# Side-chain substitutions in a helical minibinder against ribosomal protein uL23

A protein surface that mixes charged and nonpolar groups poses a problem of compensation. Covering its nonpolar side chains is generally favorable, but it also displaces water from neighboring charges and backbone groups, which then need new partners. The site considered here, on large ribosomal subunit protein uL23 from Acetivibrio thermocellus, is such a surface, assembled from helices, strands and loops. A 91-residue minibinder meets it with two helices.

Target sequence: MRPAEDIIKRPYITEKSNAEIANGKYTFIVDAKATKTEIRQAVEKLFQVKVLKVNTVNYKGKRKRLGVHEGFRPDWKKAIVKIDTEPKPVTYLTEGGKTATTTKKYKTSIEEFGAAQ

Starting binder sequence: SGGGKGKKEKEEEKEEKKEEEKQAKKDKVLKRMARNQQKYLYLMKEIKRMRREGEGSKRELRRLERRVDEDFYRKWAKNVKELVRIIEMYQ

Co-folded model of the target and the binder:
């Protein structure tokens, strides 16, 4: 898998995408060649959230004779990522055979550090 | 500071402390990203208001909007790289 920083290029922040945060959906501009699996893994790695679903929208670069740009605009991809806002506790064995339960394995919001106003 | 603990218990405490340090470094970067995003949202909202109310020239507002967007994008890329470095350093 490619590095997460090469997959997740920037957040896509509009009034519509910001409103979708209430539904647990976060939108990013991602590498045009990124697969849904790569996007899910990158988001989970960076933000410690559990991703339930990834929807992508592919945008074709424009093939135009350029004035100031060399070549054409590259293809790009928008990813709409739905996270689990109510994750279940995870039980695991610690060294020594004891069991432990954690409920903070995954964060329930990316917005918590980006949209706490 | 646990006297009389076994070797495995001391190793577990050391690993727990490393994880706490890792999380603290990640939280610091995430808080900076949050502040940068809040500033971006504020500035974009202000530009939208100025455009709606006819304050400033359209050319100046578009130029400002582009500068704000580019500055945020650059900071985002740097902070994501930092997050990855922290995550991979403690593996």
């Amino acid at each position: 898998m490619r590095p997460a920083e090469d997959i997740i290029k920037r957040p896509y922040i509009t009034e519509k995408s910001n409103a979708e945060i209430a539904n647990g959906k976060y939108t990013f501009i991602v590498d045009a060649k990124a697969t849904k699996t790569e996007i899910r893994q990158a988001v989970e790695k960076l933000f410690q959230v559990k991703v339930l679903k990834v929807n992508t929208v592919n945008y074709k670069g424009k093939r135009k004779r350029l004035g100031v740009h060399e070549g054409f605009r590259p293809d790009w991809k928008k990813a709409i990522v739905k996270i689990d806002t109510e994750p279940k506790p995870v039980t695991y064995l610690t060294e020594g055979g004891k069991t432990a339960t954690t409920t903070k394995k995954y964060k329930t919001s990316i917005e918590e550090f980006g949209a706490a106003q | 500071s646990g006297g009389g603990k076994g070797k495995k218990e001391k190793e577990e405490e050391k690993e727990e402390k490393k994880e706490e340090e890792k999380q603290a470094k990640k939280d610091k970067v995430l808080k900076r990203m949050a502040r940068n995003q809040q500033k971006y949202l504020y500035l974009m909202k202000e530009i939208k208001r100025m455009r709606r109310e006819g304050e400033g020239s359209k050319r100046e507002l578009r130029r400002l909007e582009r500068r704000v967007d580019e500055d945020f994008y650059r900071k985002w890329a740097k902070n994501v790289k930092e997050l990855v470095r922290i995550i991979e350093m403690y593996q």

All structures and outcomes described here are computational predictions, and none has been measured experimentally. Each candidate is made from, and compared with, the current lead, which is the best design up to that point.

## A24K+I87Q

The pair A24K+I87Q is predicted to weaken binding, and the starting design remains the current lead. In that design, binder Ala24 in helix 1 has no persistent partner, while Ile87 in helix 2 rests against target Lys45. The candidate cannot be placed reliably on the target, so its contacts are unknown. Loss of nonpolar packing along the lysine's hydrocarbon stem is a plausible cause, but the two substitutions cannot be separated.

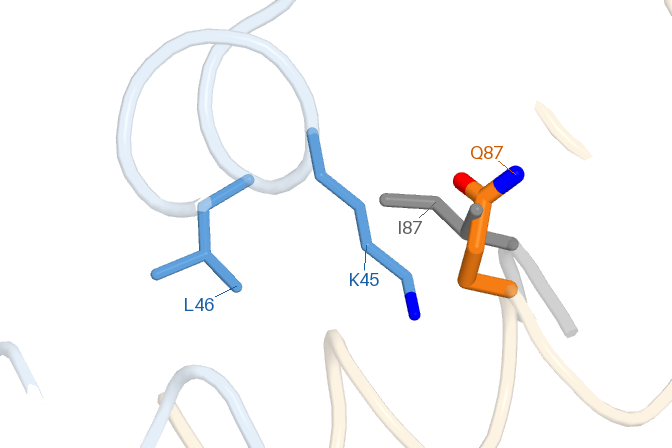
I87Q beside target Lys45 and Leu46, with the old side chain in gray, the new one in orange and target residues in blue. Each close-up shows one of several predicted models, with close polar atoms joined by dashes; the text goes by what most predictions agree on, which may be fewer bonds.

## V84N

V84N is predicted to be damaging and is set aside. Binder Val84, in helix 2, only grazes target Ala4, Glu5 and Leu46, yet with asparagine the model finds no dependable binding arrangement. Asparagine is more polar than valine and is a poor helix former, so it may suit this lightly covered helical position badly.

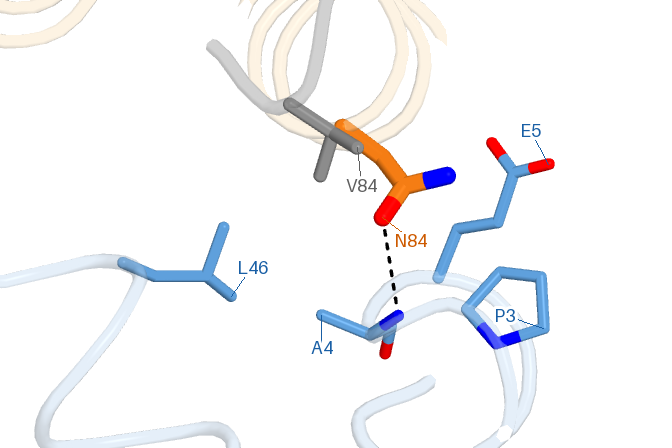
V84N with target Pro3, Ala4, Glu5 and Leu46.

## D69E

D69E is predicted to be tolerated, but offers no advantage and is not kept. Binder Asp69, in helix 2, forms a salt bridge with target Arg10, whereas the longer glutamate finds no lasting partner. Elsewhere, binder Trp76 gains a hydrogen bond to target Glu112 and binder Gln23 loses one to target Gln48. These and other shifts may roughly cancel.

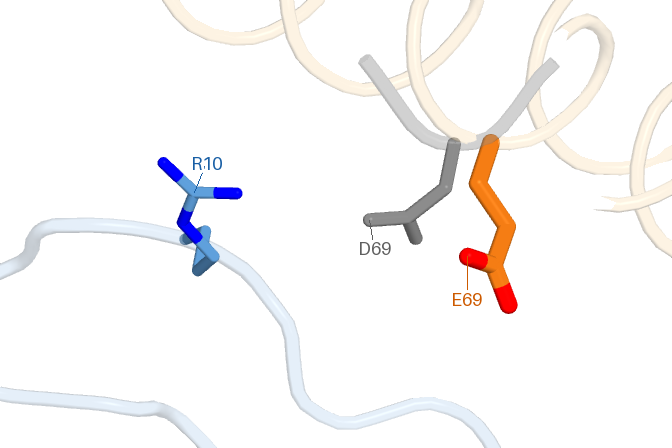
D69E with target Arg10.

## L30R

L30R is slightly superior by the score and becomes the current lead. Binder Leu30, in helix 1, makes only marginal contact with target Phe47 and Lys107. Arginine reaches further, hydrogen bonding to target Gln48 and lying against target Glu112, with which it forms a salt bridge. The gain may be small because the new charge sits near the similarly positive target Lys107, and because binder Gln23 gives up its own bond to Gln48.

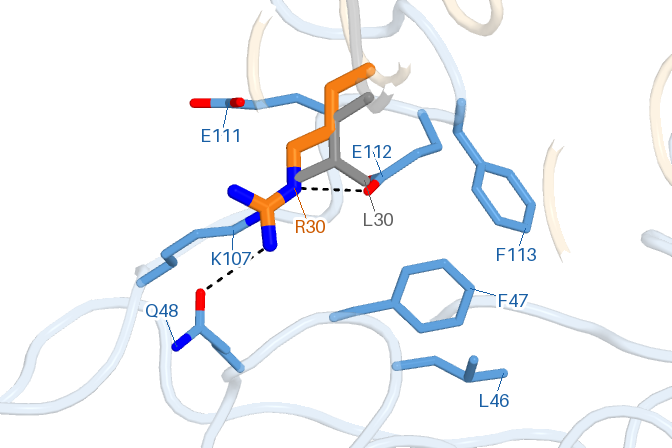
L30R among target residues including Phe47, Gln48, Lys107 and Glu112.

## R30N+W76V

With R30N+W76V, the design is far less likely to bind, by the model, and both substitutions are discarded. The pair removes the salt bridge from binder Arg30 to target Glu112, together with the broad ring of binder Trp76 in helix 2, which covers target Arg10, Pro11, Phe28 and Phe47. No trustworthy complex emerges. The shorter side chains probably cannot span the same distances, although the share of the loss due to each is unknown.

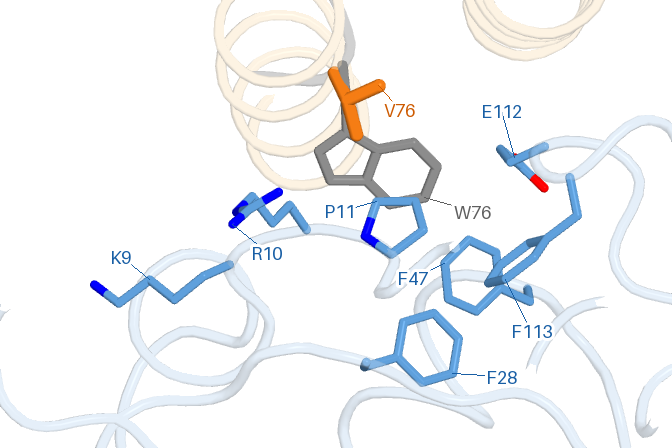
W76V among target residues including Arg10, Pro11, Phe28 and Phe47.

## L41K

The L41K candidate is predicted to bind more weakly, so the current lead stands. Binder Leu41, in helix 1, just brushes target Ile13, and the lysine variant's placement is too uncertain to assign contacts. One possible cost is a charge brought near a nonpolar side chain without a well-positioned polar partner.

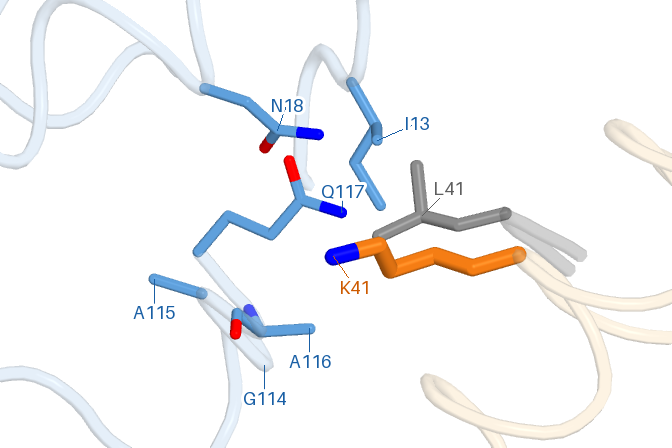
L41K with target Ile13, Asn18 and Gly114 through Gln117.

## F72W

F72W is inferior by the score and is not retained. Binder Phe72, in helix 2, sits against target Pro11 and Ile13, a nonpolar patch suited to a phenyl ring. With tryptophan, the model does not settle on a reliable complex. The larger indole may fit this space poorly even though it preserves aromatic character.

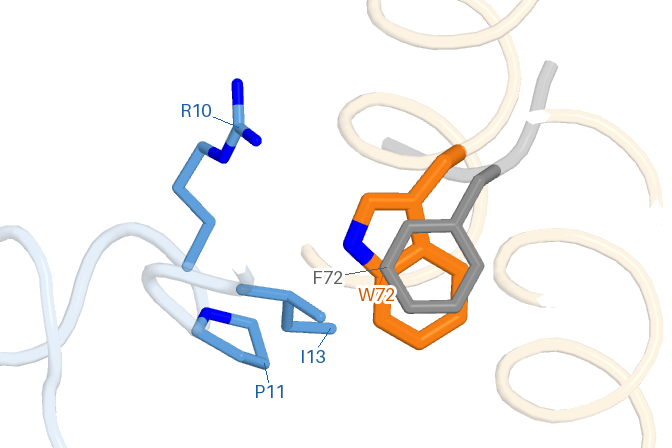
F72W with target Arg10, Pro11 and Ile13.

## Q37T+L41K

Q37T+L41K is predicted to strengthen binding greatly, and both substitutions enter the current lead. Previously, binder Gln37 in helix 1 lies against target Ile13 and Phe113 and hydrogen bonds to the Phe113 backbone. Thr37 instead bonds to the backbone of target Glu112 and contacts target Phe113 and Gly114. Binder Lys41 now lies along target Ile13, which leucine scarcely reaches, and donates hydrogen bonds to target Asn18 and the Phe113 backbone. Binder Trp76 also trades contact with target Phe28 for Glu112.

Since L41K alone is unfavorable in the same background, its value appears to depend on position 37. The shorter threonine may free the backbone site that glutamine occupies, giving the lysine's charged tip a partner. Q37T is not examined alone, so its independent contribution is unknown.

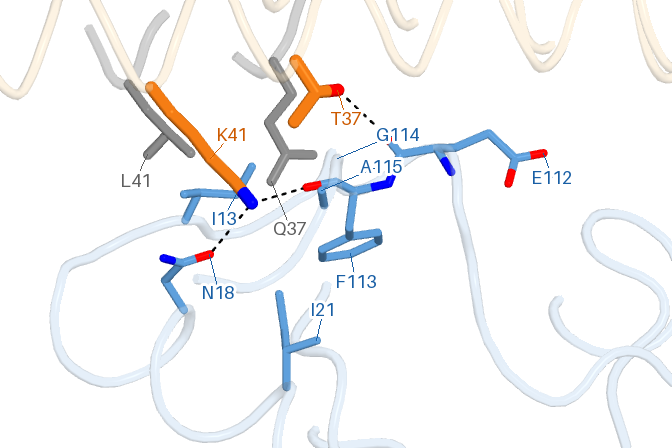
Q37T+L41K among target residues including Ile13, Asn18, Glu112, Phe113 and Gly114.

## M33I+W76F

M33I+W76F leaves predicted binding about the same and is not carried forward. At binder position 33, in helix 1, isoleucine contacts target Glu112 just as methionine does. Binder Phe76 retains target Arg10 and Pro11 but exchanges Phe47 and Glu112 for Ile8 and Lys9. A smaller aromatic ring thus seems to find alternative packing, although compensation between the substitutions cannot be excluded.

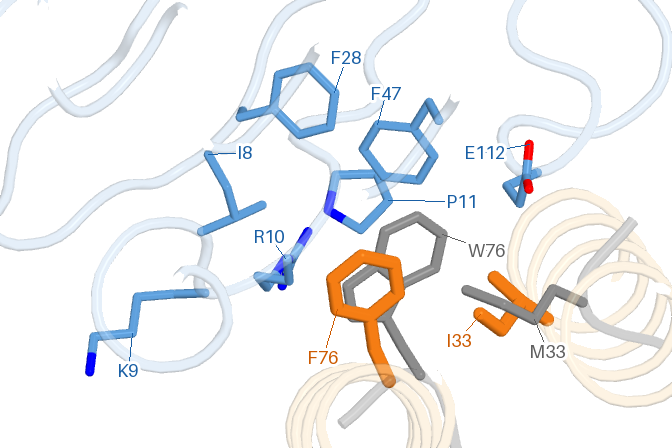
M33I+W76F with target Ile8 through Pro11, Phe28, Phe47 and Glu112.

## K26M

K26M is predicted to be advantageous and is adopted. Binder Lys26, in helix 1, lies at the fringe of target Gln48, and methionine makes similarly faint contact with target Leu46. These contacts do not explain the gain. Removing a positive charge one turn from binder Arg30 might help, as might a less polar side chain near the target's leucine.

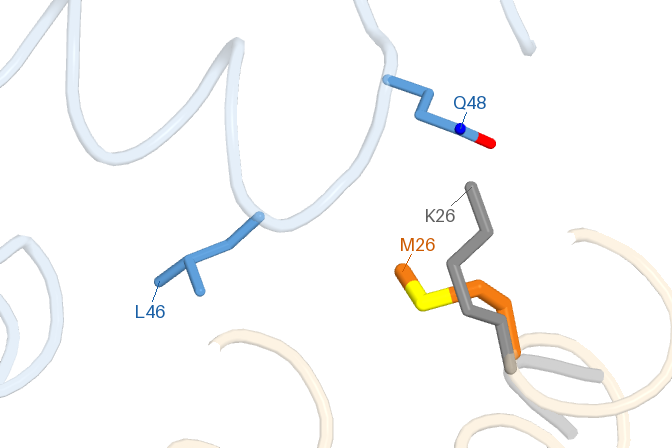
K26M with target Leu46 and Gln48.

## L83K

The L83K candidate is predicted to bind slightly more tightly and becomes the current lead. Binder Leu83, in helix 2, hardly reaches target Leu46 and Glu112. Lysine rests against both, hydrogen bonds to the Leu46 backbone and forms a salt bridge with Glu112. Meanwhile, binder Arg30 gains a salt bridge with target Glu111 and loses its bond to target Gln48. The cost of desolvating the lysine may offset part of the benefit.

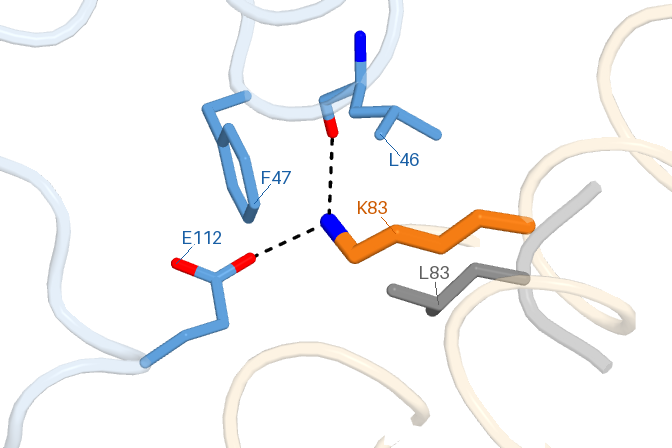
L83K with target Leu46, Phe47 and Glu112.

## Y73A

Y73A makes the design slightly more likely to bind, by the model, and is kept. At binder position 73, in helix 2, both tyrosine and alanine contact target Arg10, so the ring appears dispensable. Neighboring binder Phe72 loses its contact with target Ile13. No new interaction accounts for the improvement, which may reflect alanine's strong preference for helices.

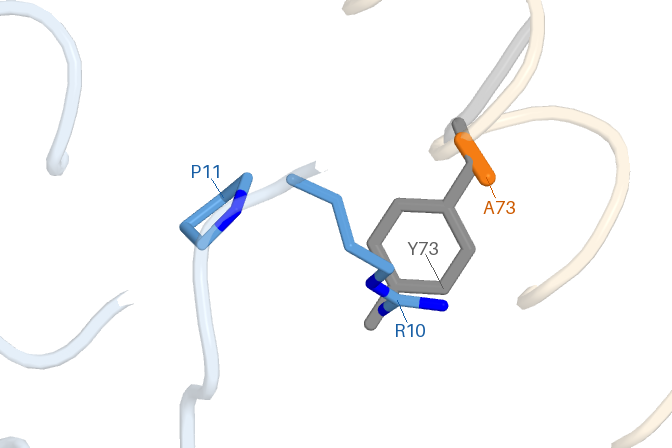
Y73A with target Arg10 and Pro11.

## A34Y+W76F

By the score, A34Y+W76F is about level with the current lead, which stays in place. Binder Ala34, in helix 1, only skims target Glu111, Glu112 and Gly114, whereas tyrosine makes fuller contact with Glu111 and Gly114. Binder Phe76 again shifts toward target Ile8 and Lys9 at the expense of Phe47 and Glu112. Added and lost packing may balance, or each substitution may simply be neutral.

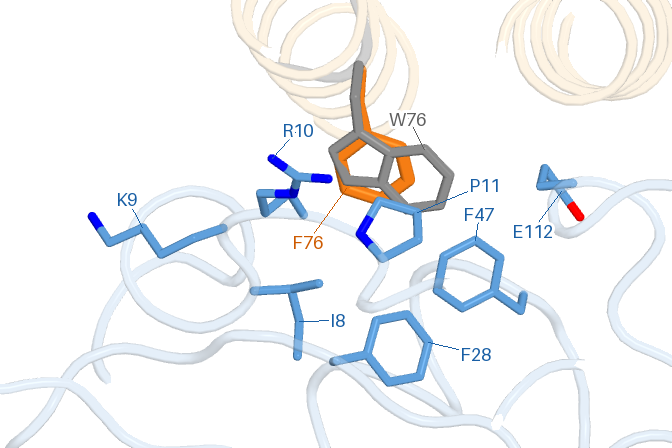
W76F with target Ile8 through Pro11, Phe28, Phe47 and Glu112.

## R30F

R30F is predicted to weaken binding, and arginine is retained. In the current lead, binder Arg30 lies against target Lys107, Glu111 and Glu112. Phenylalanine keeps contact with both glutamates and removes the like-charge pairing with Lys107, but offers the acidic groups no complementary charge. Together with arginine's slight edge over leucine, this suggests that positive charge serves better here than nonpolar bulk.

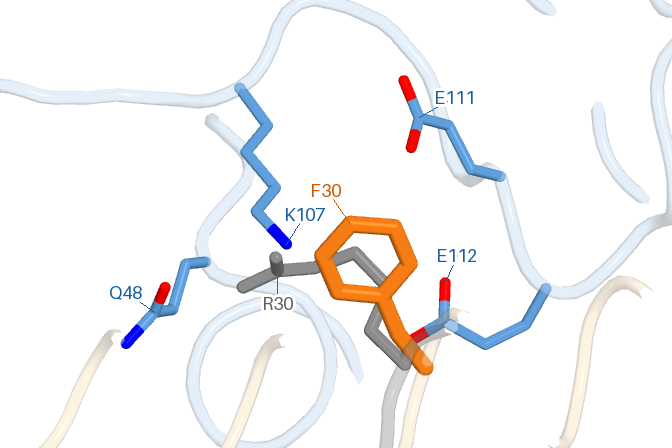
R30F with target Gln48, Lys107, Glu111 and Glu112.

## M33K

M33K is predicted to be damaging and is not adopted. Binder Met33 and its lysine replacement both rest against target Glu112, but the lysine forms no salt bridge with it. Binder Trp76 gains packing, while binder Gln23, Arg30 and Thr37 lose interactions. With binder Arg30 and Lys83 already beside this glutamate, another cation may pay for desolvation with little return. The tolerance of isoleucine, albeit alongside W76F, fits a preference for a nonpolar residue.

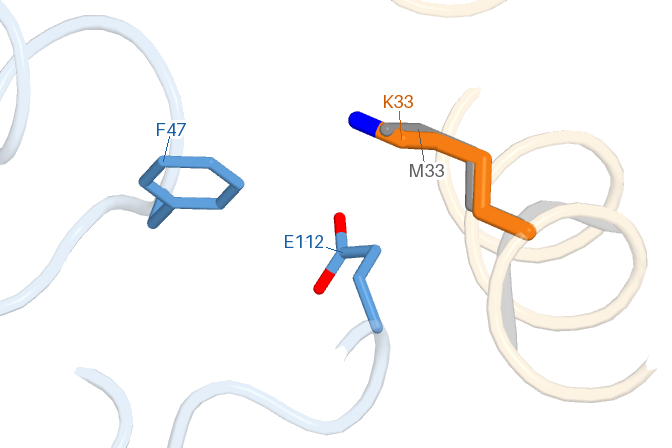
M33K with target Phe47 and Glu112.

## The resulting design and the preferences of the site

The best design overall carries K26M+L30R+Q37T+L41K+Y73A+L83K. It is far superior to the start by the score, and its interface is predicted with confidence.

Final binder sequence: SGGGKGKKEKEEEKEEKKEEEKQAKMDKVRKRMARNTQKYKYLMKEIKRMRREGEGSKRELRRLERRVDEDFARKWAKNVKEKVRIIEMYQ

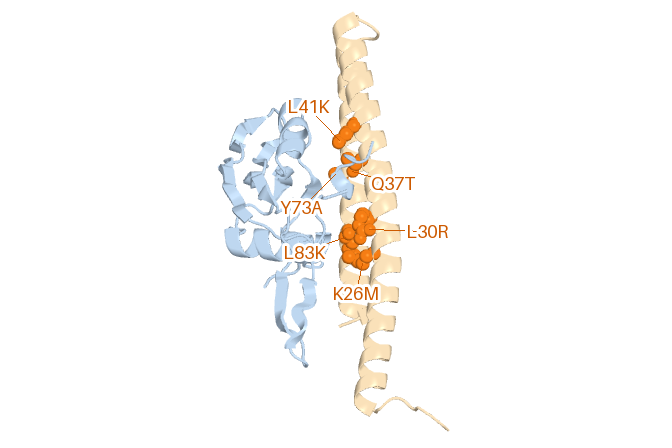
The whole final complex, with the target in pale blue, the binder in pale orange and side chains that differ from the start as orange spheres.

On binder helix 1, the predictions most clearly favor Thr37 together with Lys41, which supply hydrogen bonds to target Asn18 and the backbone of target Glu112 and Phe113 while covering target Ile13. They also favor binder Arg30 beside the acidic loop, and methionine over lysine at positions 26 and 33. Binder Gln23, Tyr40 and Lys48 make polar contacts with target Gln48, Arg10 and Glu15, respectively, although their importance is untested.

On binder helix 2, the predictions favor Phe72 against target Pro11, an aromatic ring at 76 over target Arg10 and Pro11, and Lys83 linking target Leu46 and Glu112. Alanine suffices at 73, and either acidic residue is accepted at 69. Binder Val84 and, less certainly, Ile87 appear best left nonpolar.

The predictions disfavor a larger ring at binder position 72, phenylalanine at 30, shortening 30 and 76 together, and Lys41 while Gln37 remains. Added positive charge appears useful where it can reach a specific carboxylate or hydrogen-bond acceptor, and that access can depend on the neighboring binder side chains.